Sequence changes in a nanobody modeled against a Pseudomonas lipoprotein

Target, a lipoprotein from the Pseudomonas syringae group: MEFSGWAIDTANQDAPKEIRLRLSGYKGTPTTFKDPVIVDRPDLVKVFNNEKLLKTGFALKADLSPLESGGYSVVIEIPGTTSSTLCQTKVLLVIE

Starting nanobody, numbered sequentially along the chain: QVQLVESGGGLVQAGGSLRLSCAVSGRISSDSNKGWFRQAPGKEREFVAGIPPDGKIRYVADSAKGRFTISRDNAKNSVYLQMDSLKPEDTALYYCAAVKTEGIIFSTDAEEYDYWGQGTQVTVSS

Predicted complex (target, then binder):
Amino acid sequence: MEFSGWAIDTANQDAPKEIRLRLSGYKGTPTTFKDPVIVDRPDLVKVFNNEKLLKTGFALKADLSPLESGGYSVVIEIPGTTSSTLCQTKVLLVIE
Amino acid sequence: QVQLVESGGGLVQAGGSLRLSCAVSGRISSDSNKGWFRQAPGKEREFVAGIPPDGKIRYVADSAKGRFTISRDNAKNSVYLQMDSLKPEDTALYYCAAVKTEGIIFSTDAEEYDYWGQGTQVTVSS
Repeated sequence: MEFSGWAIDTANQDAPKEIRLRLSGYKGTPTTFKDPVIVDRPDLVKVFNNEKLLKTGFALKADLSPLESGGYSVVIEIPGTTSSTLCQTKVLLVIE
Repeated sequence: QVQLVESGGGLVQAGGSLRLSCAVSGRISSDSNKGWFRQAPGKEREFVAGIPPDGKIRYVADSAKGRFTISRDNAKNSVYLQMDSLKPEDTALYYCAAVKTEGIIFSTDAEEYDYWGQGTQVTVSS
């Protein structure tokens, strides 16, 4: 499955250096996917009037076959030097 | 030419249910991602639910969690939105949308959807 979206490093008002996707069920350790393809978002540059936001889009192929049936929170992770920033997408992924 | 036609909207009392349908015609693959968006007066269009070609996967906005269910019937080239436990804040124009690109795509961004219907009005009275 391919996930697409965008993320902004709000601390620097810039494109994040790394983007990961977390899928969190109500039990267990979240499943994390990394190394997305970065996608240009000139629409976000225009909306926010900030040229630093061009490379904020992503597309990530994730193998969901190991995941059990159920609902998963979709979380965008922006790794930092000491901790990660987690961005909740307000979307529930349902695997049946 | 691709055409999406929504139906099933109407006036319903709070707590009620509606089932929206989206008939898809033209040269669009059943293997493309389909979704529902809505727009209330004075607000931006927002994502409601999406369904990729994989029959086991769907995704839904938190605001609709547990209340709305998206489904598809590839034989009829149709997408549905079952809306239960409706609230006045669900009042909006509901749009069916489709992505041109084939494959399994998770997208909640309206800019990534290439084809749109005219919308069907849902009005929920208190």

All structures and binding outcomes here were predicted from models of the complex, and none was measured.

Step 1 made the replacements Ser30Ile, Lys56Arg and Thr108Asn. Ser30, in CDR1, had no steady target contact, Lys56 in CDR2 shared a backbone hydrogen bond with target Glu96, and Thr108 in CDR3 rested on target Val91. The variant ranked level with the start, which remained the working design. Both contacts survived, as expected for the backbone bond, although binder Phe106 lost touch with target Met1 and Val74.

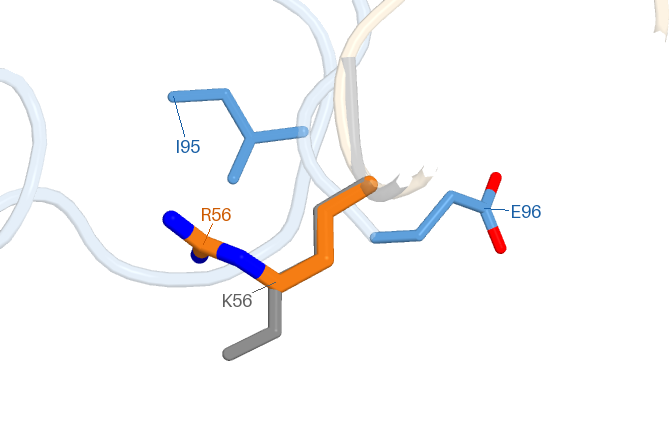
Lys56Arg beside target Ile95 and Glu96, with the old side chain gray, the new one orange and target residues blue. Here and below, any dashes link polar atoms that lie close in one sampled model; a bond that most other predictions lack is treated as absent in the text.

Step 2 combined Ile57Trp, Thr108Val and Asp109Tyr. Ile57 lay against target Met1, Thr108 against target Val91, and Asp109 formed a salt bridge with target Arg41. This set scored below the working design and was dropped. The model could not place it reliably. Tryptophan may have crowded its site, and tyrosine lacked the charge for the salt bridge.

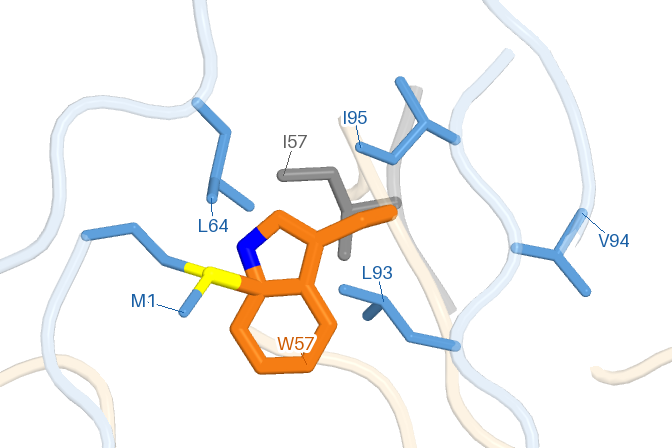
Ile57Trp with target Met1, Leu64 and Leu93.

Step 3 tried Ile57Leu, Tyr59Leu and Phe106Tyr. Ile57 touched target Met1, and Tyr59 covered target Val91 and Leu93. Phe106 sat among target Met1, Phe3, Val74 and Val91, its backbone bonded to target Glu2 and Ser4. The variant ranked lower and was discarded. Its binding position was uncertain, but leucine at 59 may have covered the hydrophobic surface less well than a ring.

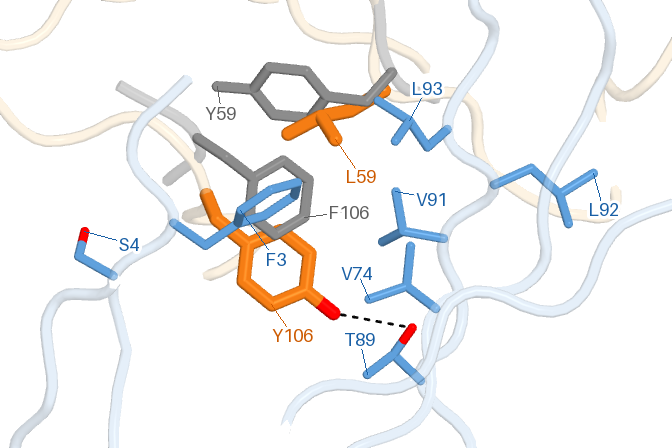
Phe106Tyr and Tyr59Leu with target Phe3, Val74, Val91 and Leu93.

Step 4 introduced Lys56Glu, Arg58Tyr and Ser107Arg. Lys56 bonded to the backbone of target Glu96. Arg58 met target Val94 through backbone and side chain and formed a salt bridge with target Glu96, while Ser107 grazed target Ser4. The score was essentially unchanged, and the working design stayed. The backbone bonds held, Tyr58 lay on target Val94 and Glu96, and Arg107 hydrogen-bonded to target Ser4. These contacts, with relief of the like-charge pairing between binder Glu111 and target Asp43, may have offset the lost salt bridge.

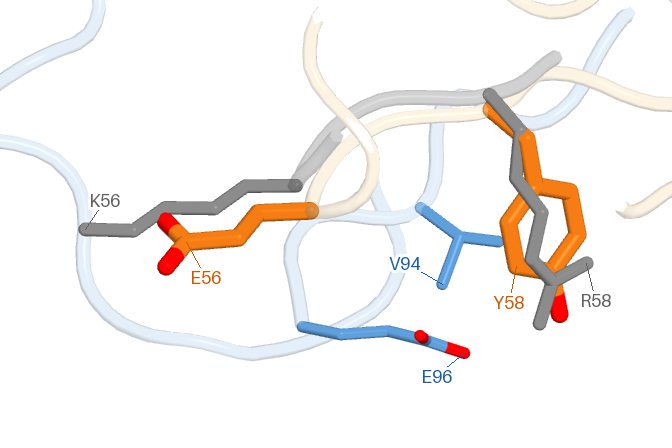
Arg58Tyr and Lys56Glu with target Val94 and Glu96.

Step 5 brought together Pro52Glu, Phe106Val and Ser107Arg. Pro52 only brushed target Met1 and Ser107 target Ser4, whereas Phe106 occupied the hydrophobic patch around target Phe3. The combination scored below the working design and was set aside. No dependable arrangement emerged. Since Arg107 had been tolerated in step 4, the smaller side chain at 106 and the charge at 52 were likelier causes.

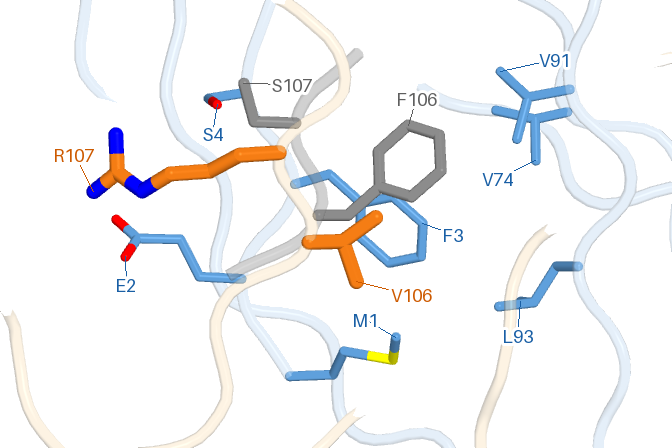
Phe106Val and Ser107Arg with target Phe3, Ser4, Val74 and Val91.

Step 6 consisted of Tyr59Val, Ile105Ala and Phe106Pro. Tyr59 and Phe106 both leaned on target Val91, and Ile105 lightly touched target Glu2 and Ser4. The variant ranked lower and was not kept. Its placement was unresolved. Both rings were gone, and proline has no backbone NH to donate, which could have disrupted pairing with the target's first strand.

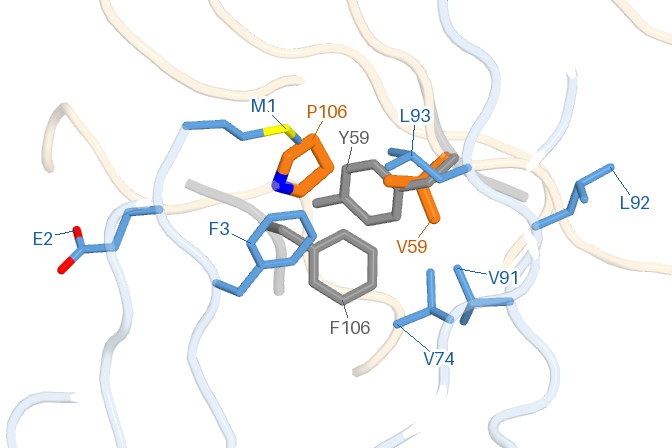
Phe106Pro and Tyr59Val with target Glu2, Phe3, Val91 and Leu93.

Step 7 tested Arg58Ser, Phe106Met and Glu111Asp. Arg58 engaged target Val94 and Glu96, Phe106 lay in the hydrophobic patch, and Glu111 sat near the similarly charged target Asp43. The result scored below the working design, which was retained. The modeled complex was unreliable. Serine offered little to replace arginine's contacts, and flexible methionine may have been a poor substitute for a flat ring.

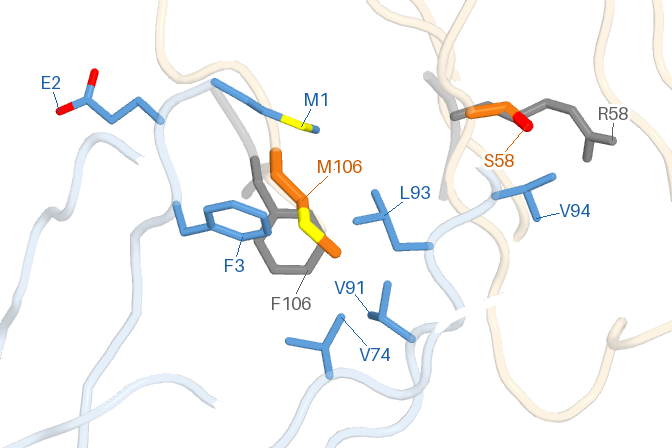
Phe106Met and Arg58Ser with target Phe3, Val74, Val91 and Val94.

Step 8 made Tyr59Phe, Thr101Arg and Phe106Tyr. Tyr59 covered target Val91 and Leu93, Thr101 in CDR3 had no lasting contact, and Phe106 touched target Met1, Phe3, Val74 and Val91. This variant ranked higher and became the working design. Phe59 additionally reached target Met1 and Phe3, and Arg101 formed a salt bridge with target Glu2. Tyr106 kept its backbone bonds but left target Val74, and binder Arg58 stopped resting on target Val94. Losing the hydroxyl probably let ring 59 settle further into the nonpolar patch, though the salt bridge could also explain the gain.

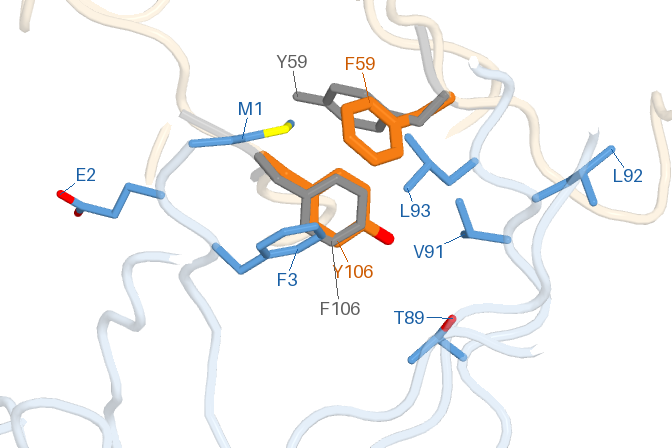
Phe106Tyr and Tyr59Phe with target Met1, Phe3, Val91 and Leu93.

Step 9 tried Pro52Leu, Tyr106Arg and Glu112Asp. Pro52 skimmed target Met1 and Glu112 target Ser4, while Tyr106 lay on target Met1, Phe3 and Val91 and paired with the first strand. The set scored below the working design and was abandoned. The model found no convincing fit, possibly because arginine brought a charge onto a hydrophobic surface.

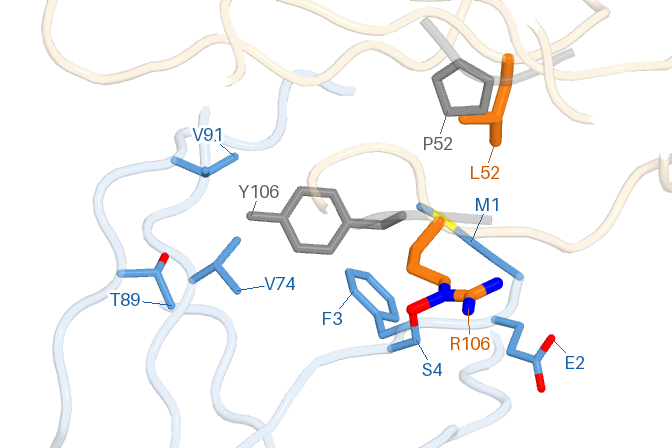
Tyr106Arg and Pro52Leu with target Met1, Phe3 and Val91.

Step 10 combined Lys56Arg, Ile104Asn and Thr108Asn. Lys56 bonded to the backbone of target Glu96, Ile104 touched target Met1 and bonded to the backbone of target Glu2, and Thr108 rested on target Val91. The variant scored far above the working design and replaced it. Arg56 and Asn104 kept their predecessors' contacts, while Asn108 only grazed target Thr89 and Val91. Binder Ser107 gained a hydrogen bond to the backbone of target Ser4 as Tyr106 lost one, and binder Ile57 left target Met1. These small shifts did not explain so large a gain. Step 1 had included Arg56 and Asn108 without benefit, hinting at Asn104, but the background differed.

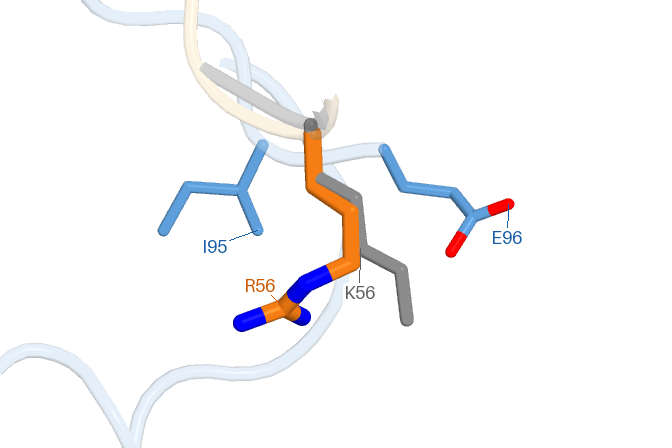
Lys56Arg with target Ile95 and Glu96.

Step 11 introduced Ile28Leu, Lys34Arg and Glu112Arg. Neither Ile28 nor Lys34, both in CDR1, steadily touched the target, and Glu112 made glancing contact with target Ser4 and Arg41. The variant ranked higher, and all three replacements were carried forward. Leu28 and Arg34 made no steady contact either, Arg112 brushed target Ser4, and binder Ile57 returned to target Met1. The contacts offered no clear explanation, although added positive charge might have suited the target's nearby acidic residues.

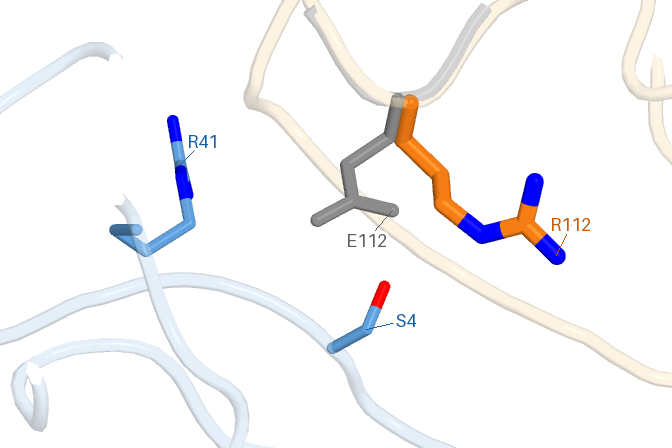
Glu112Arg with target Ser4 and Arg41.

Step 12 tested Phe59Asp, Tyr106Phe and Asp109Trp. Phe59 by then spanned target Met1, Phe3, Val74, Val91 and Leu93. Tyr106 touched target Phe3 and paired with the first strand, and Asp109 met target Trp6 and Arg41. The variant fell far below the working design in score and was rejected. It could not be positioned with confidence. Burying aspartate in the hydrophobic patch was probably costly, and tryptophan could not preserve the salt bridge.

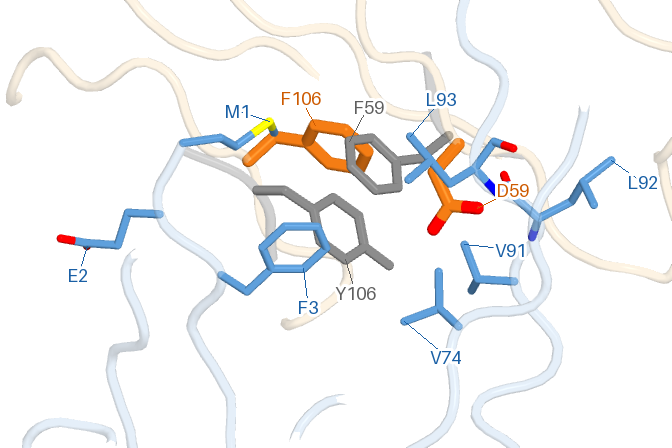
Phe59Asp and Tyr106Phe laid onto the earlier design's pose, with target Met1, Phe3, Val91 and Leu93.

Step 13 made Phe59Tyr, Tyr106Phe and Arg112Lys. Phe59 covered the hydrophobic patch, Tyr106 lay on target Phe3, and Arg112 grazed target Ser4. This combination ranked much lower and was not adopted. Tyr59 retreated to target Val91 and Leu93, while Phe106 spread onto target Val74 and Val91. Lys112 gained a salt bridge with target Glu2, but binder Ser107 lost its bond to target Ser4 and Asp109 left target Trp6. The original arrangement of rings seemed to fit less well.

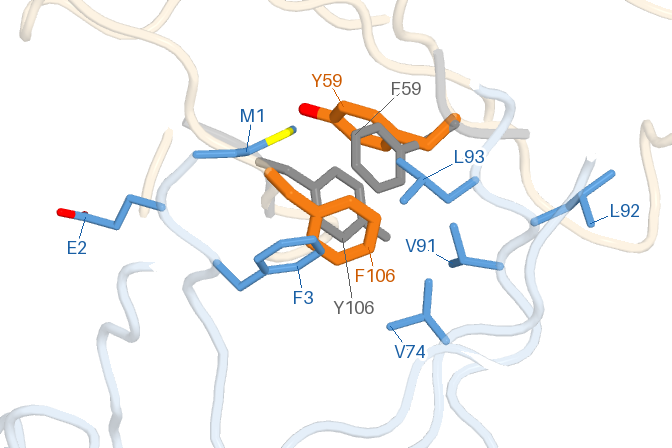
Tyr106Phe and Phe59Tyr with target Met1, Phe3, Val74, Val91 and Leu93.

Step 14 tried Arg58Ile, Arg101Ile and Ser107Gly. Arg58 and Arg101 formed salt bridges with target Glu96 and Glu2, respectively, and Ser107 bonded to the backbone of target Ser4. Scoring far below the working design, the variant was dropped. Its location on the target was unclear. Removing both charge pairs while loosening CDR3 with glycine was a plausible cause.

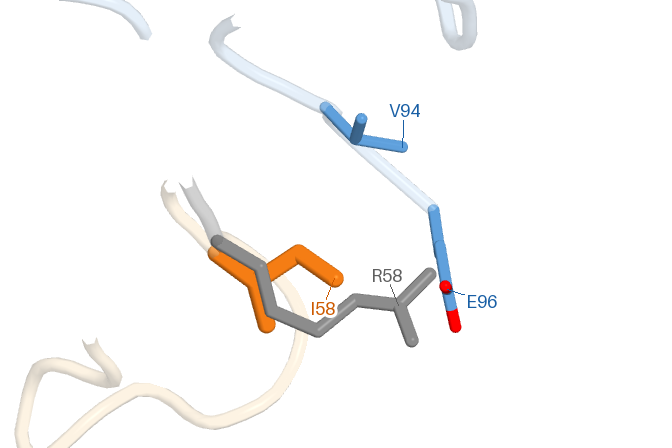
Arg58Ile with target Val94 and Glu96.

Step 15 combined Phe59Tyr, Tyr106Phe and Ser107Gly. Phe59 and Tyr106 shared target Phe3, and both Tyr106 and Ser107 bonded to target Ser4. The variant ranked far lower, leaving the working design in place. Tyr59 lost target Phe3 and Val74, and Phe106 covered more of the patch, but neither it nor Gly107 bonded to target Ser4. Binder Asp109 also lost target Trp6 and Arg41. Together with step 13, this suggested that the placement of the two rings mattered, without separating their effects.

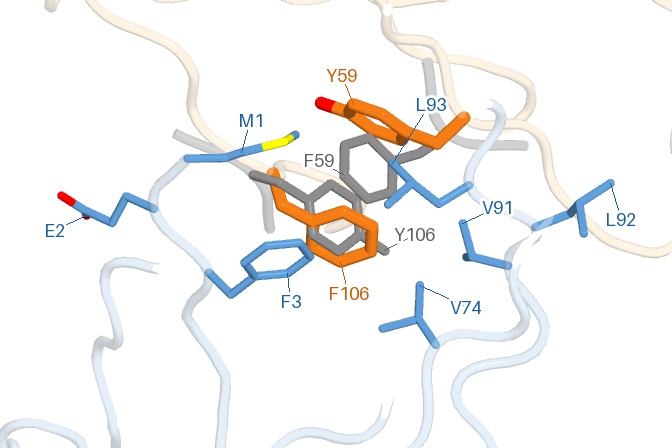
Tyr106Phe and Phe59Tyr with target Glu2, Phe3, Val74 and Val91.

Step 16 introduced Arg101His, Ser107Leu and Arg112Gly. Arg101 paired with target Glu2, Ser107 bonded to target Ser4, and Arg112 brushed that same serine. The set scored far below the working design and was discarded. His101 and Gly112 had no steady contacts. Leu107 reached target Phe3 and Val74 and bonded to the backbone of target Ser4, while binder Phe59 lost target Val74 and the backbone bond to target Glu2 moved from binder Asn104 to Ile105. The lost salt bridge and shifted loop probably outweighed the new packing.

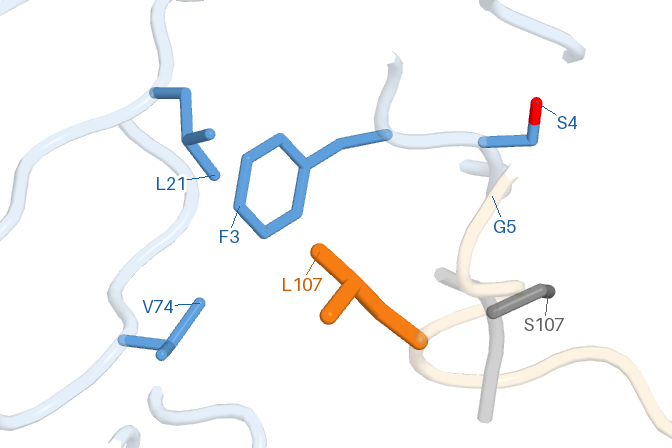
Ser107Leu with target Phe3, Ser4 and Val74.

The best design came from step 11 and ranked far higher than the start, with a confidently predicted interface. It carried Ile28Leu, Lys34Arg, Lys56Arg, Tyr59Phe, Thr101Arg, Ile104Asn, Phe106Tyr, Thr108Asn and Glu112Arg.

Its sequence: QVQLVESGGGLVQAGGSLRLSCAVSGRLSSDSNRGWFRQAPGKEREFVAGIPPDGRIRFVADSAKGRFTISRDNAKNSVYLQMDSLKPEDTALYYCAAVKREGNIYSNDAERYDYWGQGTQVTVSS

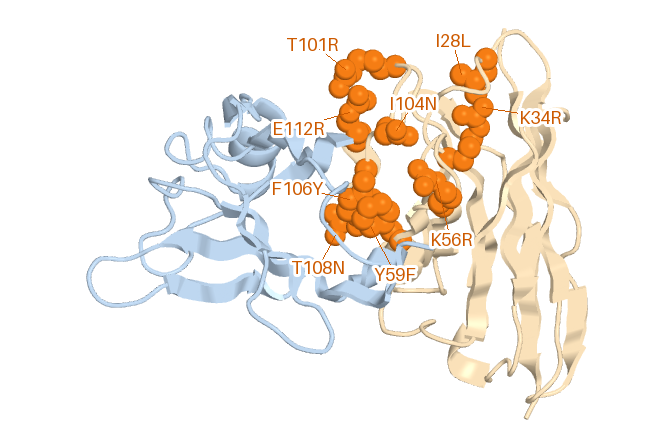
The whole final complex, with the target pale blue, the binder pale orange and side chains that differ from the start as orange spheres.

The predictions favored a binder that paired its backbone with both ends of the target chain. Binder positions 56, 58, 60 and 62 followed target Glu96, Val94, Leu92 and Lys90, while 104 and 106 followed target Glu2 and Ser4. Between these strands, the target's hydrophobic patch suited phenylalanine at binder position 59 alongside tyrosine at 106, flanked by binder Phe47, Pro52 and Ile57. Around the rim, the favored design matched binder Arg101 to target Glu2, Asp109 to target Arg41, and Arg58 to target Glu96, although tyrosine at 58 was tolerated. It also had small polar side chains at 104, 107 and 108.

Every variant without an aromatic ring at binder position 59 or 106 ranked lower, as did those that restored the original pair of rings or replaced Pro52, Ile57, Arg101 or Asp109. Because replacements always came in groups, these were trends rather than isolated effects. The predictions argued most consistently against small or charged side chains in place of the two rings.